# Nanobody edits against an anti-sigma factor antagonist

The target was an anti-sigma factor antagonist from *Saccharomonospora viridis*. Its site comprised the N-terminal strand and a neighboring helical surface. All structures and effects on binding described here were estimates from a structure prediction model, and none was measured.

Target sequence: MILARVTGELDLLSTPVLQQWIAQHAPRSRSQGFVLDMRDVDFFSAAGLGVLTELADHAAHHGVPWALVADTRIVLRPLYVTGLEQRLPPYRSVVDALDAVRDSVHAA

Starting nanobody sequence: QVQLQESGGGLEQAGDSLRLSCAASGLTFSNYAVGWFRQAPGKEREFVAYITSSGIISYYTNSVKGRFTISRDNAKNTVYLQMNSLKPEDTAVYYCARGRGPLGRFEPSDVAYWGQGTQVTVSS

The predicted pose of the binder on its target:
């Protein structure tokens, strides 16, 4: 299981790095799962939401369990305003997210 | 001459913090992922952490459970590993690793350059 932390700005210019990271690691994590921690993101655009949606779709397609950690208004407000928190439920702590992913790996 | 030099290892008590540094000479970190692996006695070298060339993503093995933070300082061509809430199972030789591209991979065979290693010992 891998814990990934995103820091800084998630916008049109920076999201390709996250997309590439997802493409490289998400298909390989089926038996392990991963956690994406966004608590240190300080700018989060529609491009960032798009990448998270792609991640969720890709993970579901490959049966890879994952969880999002977010506790700042910068990330939470866009999720709630768009209704995406229902698809992408944010955990407030890394420990809770790790437990959720571990439980999903065991149930599969 | 290409060299990766780790520093900051030592003997600590459980619960303490320690910061490792890795400085490069003769090569640049700026376009590459840089990370840390560790090797406990009698075990294989294992991935601990990487930070991407851009610095936007840092990623870690589960066993460190958010206790470790990797960072980079491009002006100093240096990467750091902040290790908090140390546990006896963190006892190992820690190796700096530079990847082959902007993203690091988990296998030791994917690493382009290794440091000499620095010992971290955590007693209960």

Residues were numbered sequentially along each chain, without an antibody scheme. Initially, binder I56, S58, Y60 and N62 paired backbone to backbone with target T7, R5, L3 and M1. Binder I57 and Y59 in CDR2, and L103 and F106 in CDR3, lay against the target helix around W21. Each mutant was made from and compared with the reference, the best design up to that point.

## I56T and F106M

The I56T/F106M mutant was predicted to bind worse than the starting design, which remained the reference. Binder I56 had rested on target S14, and binder F106 on target I2 and H25. The mutant could not be placed reliably, and the edits' effects could not be separated.

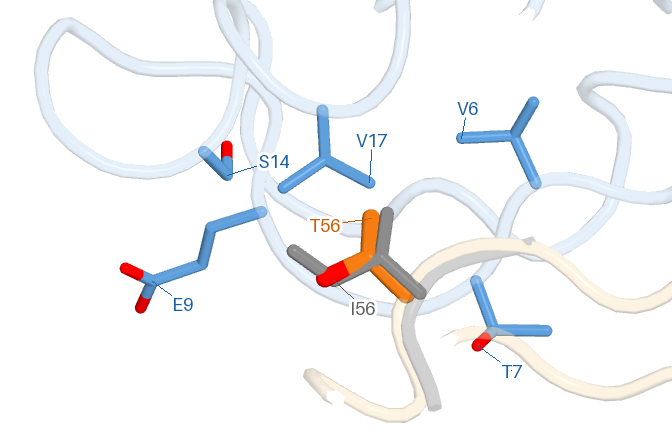
Binder edit I56T, with the old side chain gray, the new one orange, and target residues including T7, S14 and V17 blue. Only one of the repeated predictions is pictured each time, with dashes for its possible hydrogen bonds; a bond that most other predictions lack is treated as absent in the text.

## I57W and S58Y

Introducing I57W and S58Y gave looser predicted binding. Binder I57 had nestled among target V17, L18 and W21, while binder S58 paired with the backbone of target R5. No dependable pose emerged, perhaps because adjacent aromatic rings crowded this junction of strand and helix.

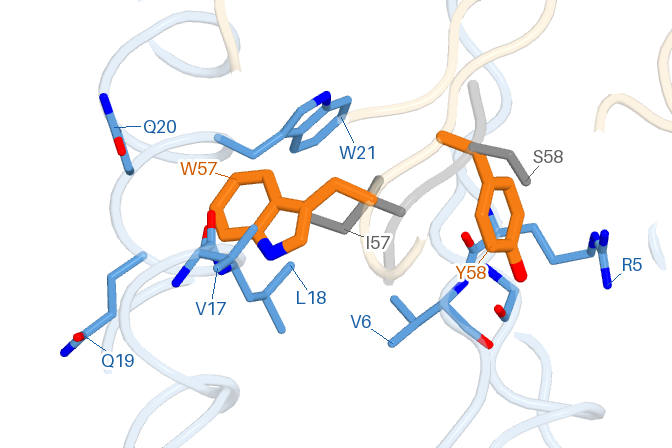
Binder edits I57W and S58Y, overlaid on the reference pose, with target R5, V17, L18 and W21.

## V34A and F106I

The outcome of V34A and F106I was a predicted gain in binding, and both were carried forward. Binder position 34 had no stable target contact before or after. Binder I106 still met target I2 but no longer reached target H25, and binder G55 lost its backbone hydrogen bond to target T7. These losses did not explain the gain.

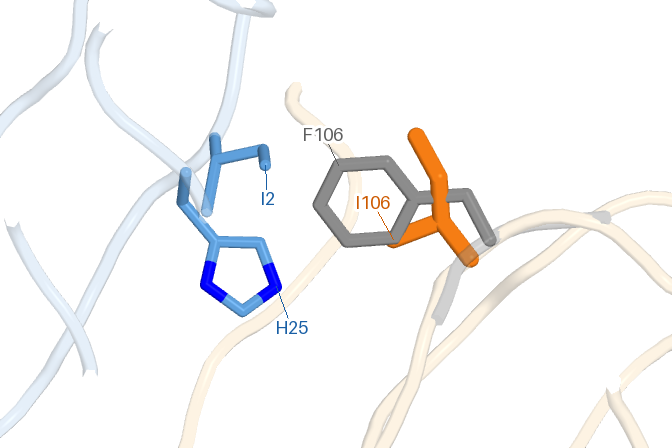
Binder edit F106I with target I2 and H25.

## P108E

Judged against the reference, P108E improved predicted binding and was kept. Neither residue at this CDR3 position consistently touched the target, but binder T69 gained a hydrogen bond to target R5. Replacing the rigid proline may have acted indirectly, letting the loop settle differently.

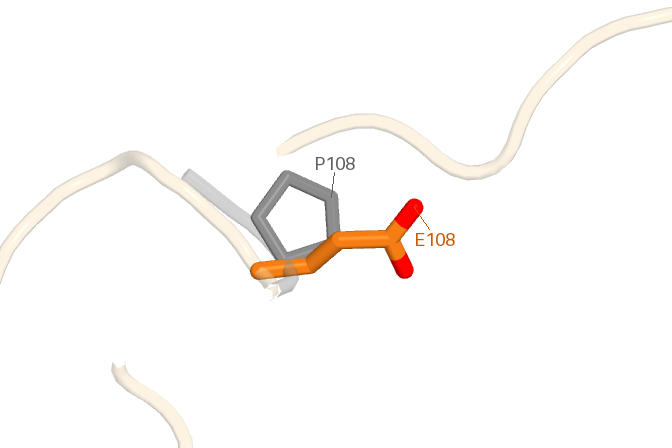
Binder edit P108E, with no target residue near enough to draw.

## S54I

S54I was predicted to make the nanobody a far looser binder than the reference. Binder S54 had only grazed target V17, and the mutant had no reliable placement. A bulky, branched side chain may have disturbed the CDR2 turn.

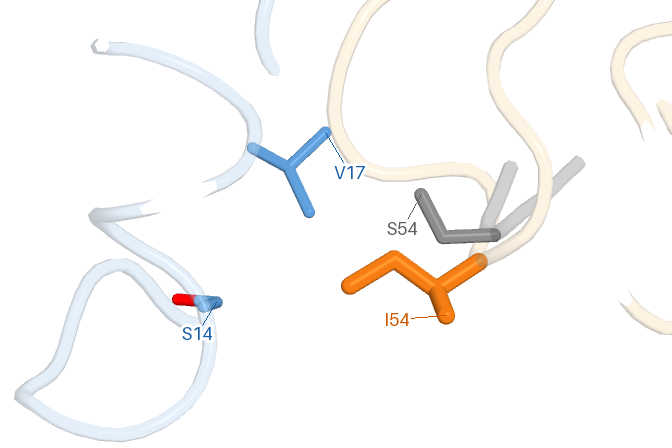
Binder edit S54I with target S14 and V17.

## R105H

The R105H mutant bound far worse in the prediction. Binder R105 had lain against target Q24, a contact that the shorter, stiffer histidine might not reproduce. The modelled complex was too uncertain to confirm this.

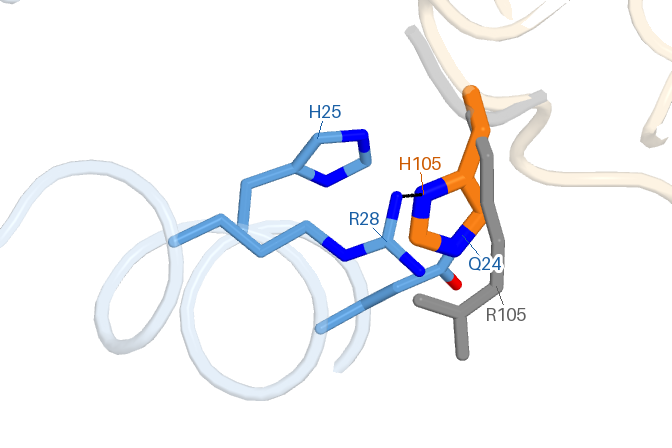
Binder edit R105H with target Q24, H25 and R28.

## F29L and T52I

Introducing F29L and T52I gave tighter predicted binding, and this mutant became the reference. Binder position 29 made no lasting target contact with either residue. Binder T52 had brushed target W21, whereas isoleucine also brushed target V17. Nearby, binder I56 replaced I57 against target V17, and binder L103 gained contact with target W21. A more continuous nonpolar patch may have helped, although neither edit was tested alone.

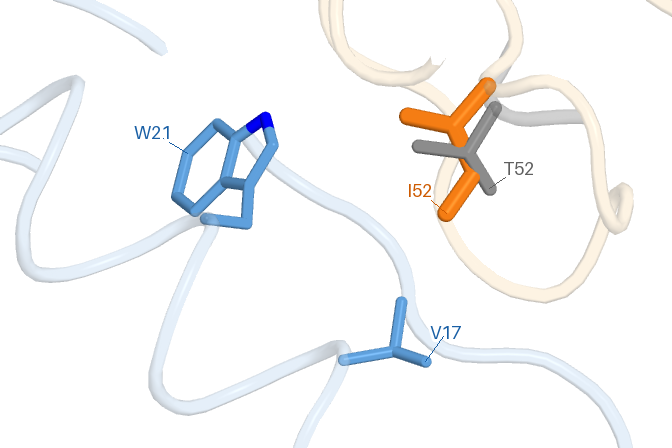
Binder edit T52I with target V17 and W21.

## Y59L

The outcome of Y59L was a large loss of predicted binding. Leucine kept the tyrosine's contacts with target I2, A4 and W21 but lost both packing and hydrogen bonding with target H25. Binder L103 also withdrew from target W21 and Q24, and binder G104 lost its hydrogen bond to the latter. The tyrosine's reach and hydroxyl probably helped seat the binder across strand and helix.

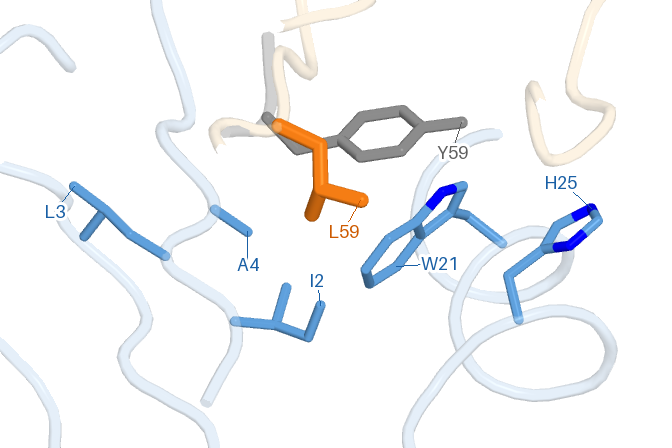
Binder edit Y59L with target I2, A4, W21 and H25.

## I57N and S58W

Against the reference, I57N and S58W sharply diminished predicted binding. Binder I57 had covered target L18 and W21, beside the backbone pairing of binder S58 with target R5. Polar asparagine might have suited that greasy surface poorly, or tryptophan might have hindered the pairing, but no trustworthy pose was available to decide.

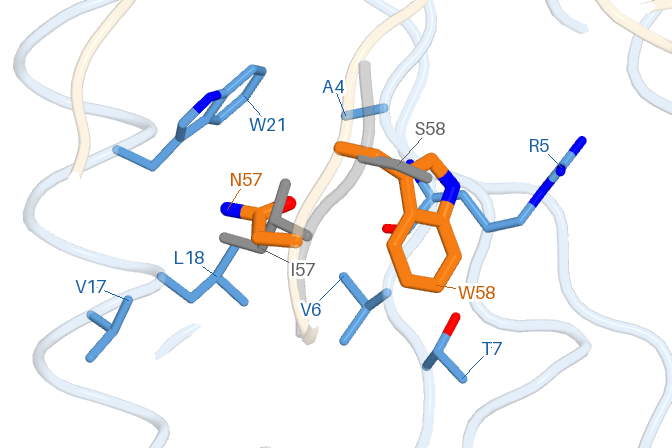
Binder edits I57N and S58W, overlaid on the reference pose, with target R5, L18 and W21.

## I57V and L103F

I57V and L103F were predicted to make a far looser binder. The shorter valine at binder position 57 still reached target W21 but not L18. Binder F103 retained the leucine's contacts with target Q20, W21 and Q24, while neighboring binder G104 lost its hydrogen bond to target Q24. Reduced nonpolar coverage or a displaced CDR3 backbone could have been responsible.

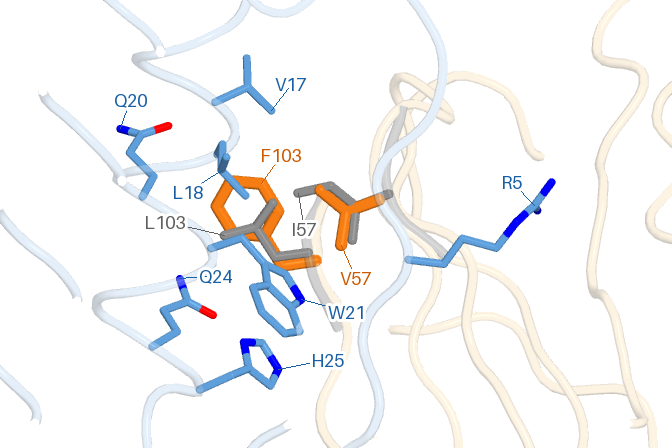
Binder edits I57V and L103F with target L18, Q20, W21 and Q24.

## L103G and E107D

The L103G/E107D mutant was computed to bind far worse and had no well-defined pose. Binder L103 had pressed against target Q20, W21 and Q24, while binder E107 had no persistent contact. Losing the leucine side chain was a plausible cause, though not an isolated one.

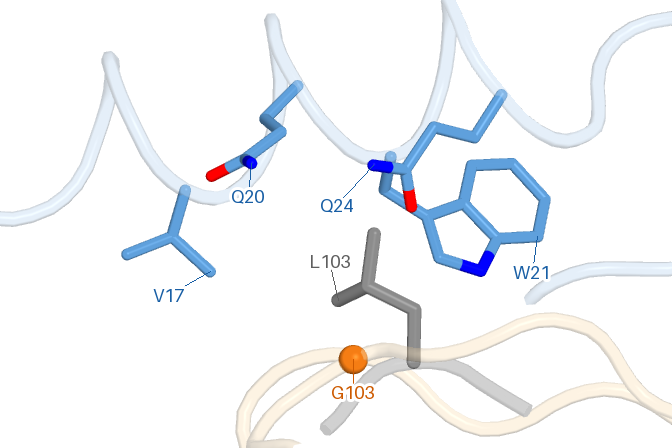
Binder edit L103G with target Q20, W21 and Q24.

## S54A and L103V

Introducing S54A and L103V gave much looser predicted binding and left the new contacts unresolved. Valine may have fitted target Q20, W21 and Q24 less well than leucine had. Binder S54 had scarcely met target V17, but its hydroxyl might have supported the CDR2 turn.

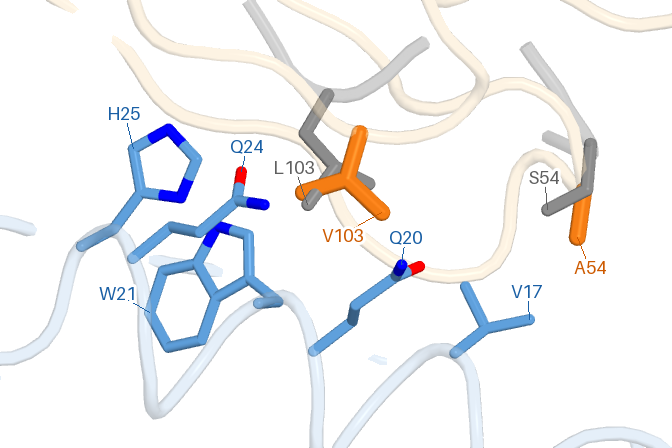
Binder edits S54A and L103V with target V17, Q20, W21 and Q24.

## S54Y and I56Y

The outcome of S54Y and I56Y was a steep predicted loss of binding. Binder S54 had skimmed target V17, and binder I56 had covered target S14 and V17 while pairing with target T7. The tyrosines may have distorted this part of CDR2, although the mutant's placement was uncertain.

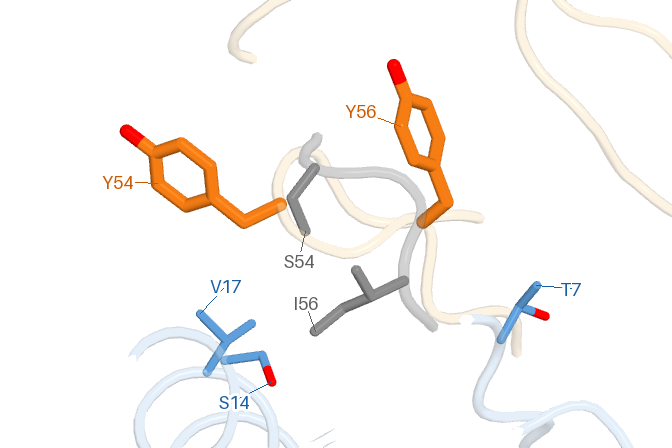
Binder edits S54Y and I56Y, overlaid on the reference pose, with target T7, S14 and V17.

## G104Q

Compared with the reference, G104Q greatly diminished predicted binding. The backbone of binder G104 had hydrogen-bonded to target Q24 and H25, whereas the mutant yielded no convincing complex. Glycine allows backbone angles that other residues disfavor, and the loop may have needed them to approach the helix.

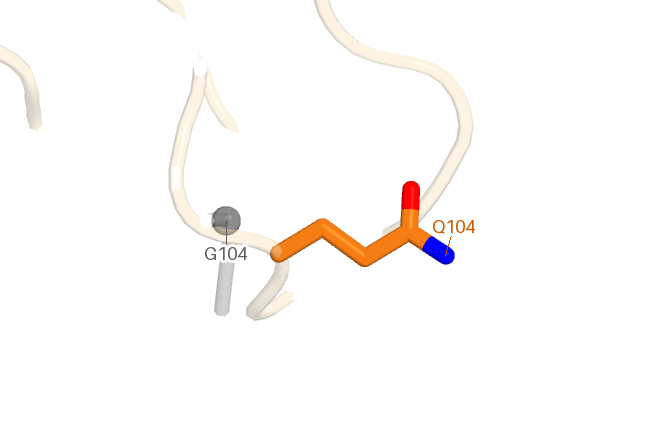
Binder edit G104Q, with no target residue within drawing range.

## I52M and Y59I

I52M and Y59I made the nanobody a much looser binder in the prediction. Binder M52 engaged target V17 and W21 more fully than isoleucine had. Binder I59 kept target I2, A4 and W21 but, like leucine earlier, lost target H25.

The surrounding packing also shifted. Binder I57 and L103 left target W21, binder I57 displaced I56 at target V17, and binder L103 and R105 met target H25. The resemblance to Y59L suggested that removing the tyrosine contributed.

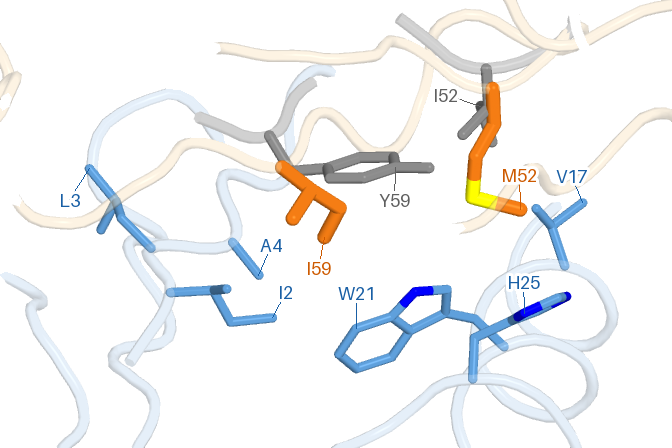
Binder edits I52M and Y59I with target I2, A4, V17, W21 and H25.

## I57F and L103R

The I57F/L103R mutant was predicted to bind far worse and could not be positioned with confidence. Binder I57 had contacted target L18 and W21, and binder L103 target Q20, W21 and Q24. A rigid ring or a charged side chain may have fitted poorly around the tryptophan.

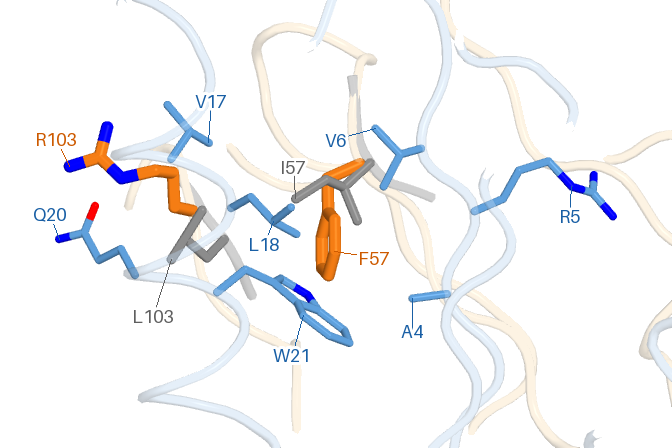
Binder edits I57F and L103R, overlaid on the reference pose, with target L18, Q20 and W21.

## The design carrying F29L, V34A, T52I, F106I and P108E

The best design overall combined these edits and was predicted to bind far better than the start. Its interface was modelled with moderate confidence.

Final nanobody sequence: QVQLQESGGGLEQAGDSLRLSCAASGLTLSNYAAGWFRQAPGKEREFVAYIISSGIISYYTNSVKGRFTISRDNAKNTVYLQMNSLKPEDTAVYYCARGRGPLGRIEESDVAYWGQGTQVTVSS

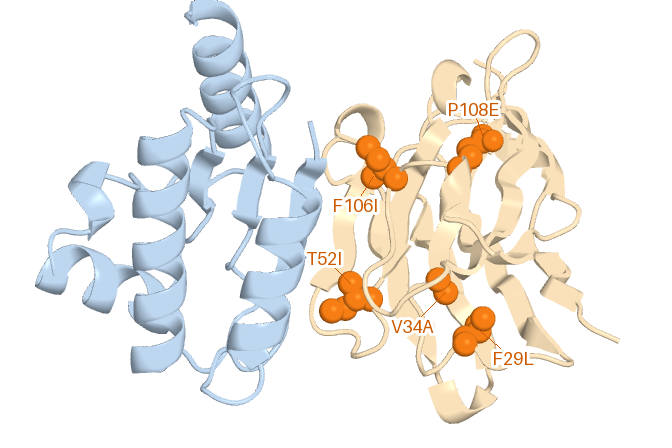
The whole final complex, with the target pale blue, the binder pale orange, and side chains differing from the start as orange spheres.

The predictions favored a binder that paired with the target's strand while covering the adjacent helix. The backbones of binder I56, S58 and Y60 bonded to target T7, R5 and L3. At the margin, binder N62 met target M1, and binder K65 met target L98 while lying near the like-charged target R102. The retained edits lay outside this main contact set and may have helped indirectly.

Single edits most clearly supported tyrosine at binder position 59, spanning target I2, A4, W21 and H25, glycine at binder 104 for backbone hydrogen bonds, arginine at binder 105 against target Q24, and a small serine at binder 54. Paired edits suggested, less directly, keeping medium-sized aliphatic side chains on the helix: isoleucine at binder 56 and 57, and leucine at binder 103. The predictions disfavored adding aromatic bulk along binder positions 54 to 58, making binder Y59 aliphatic, or changing the size or polarity of binder I57 and L103 beside target W21.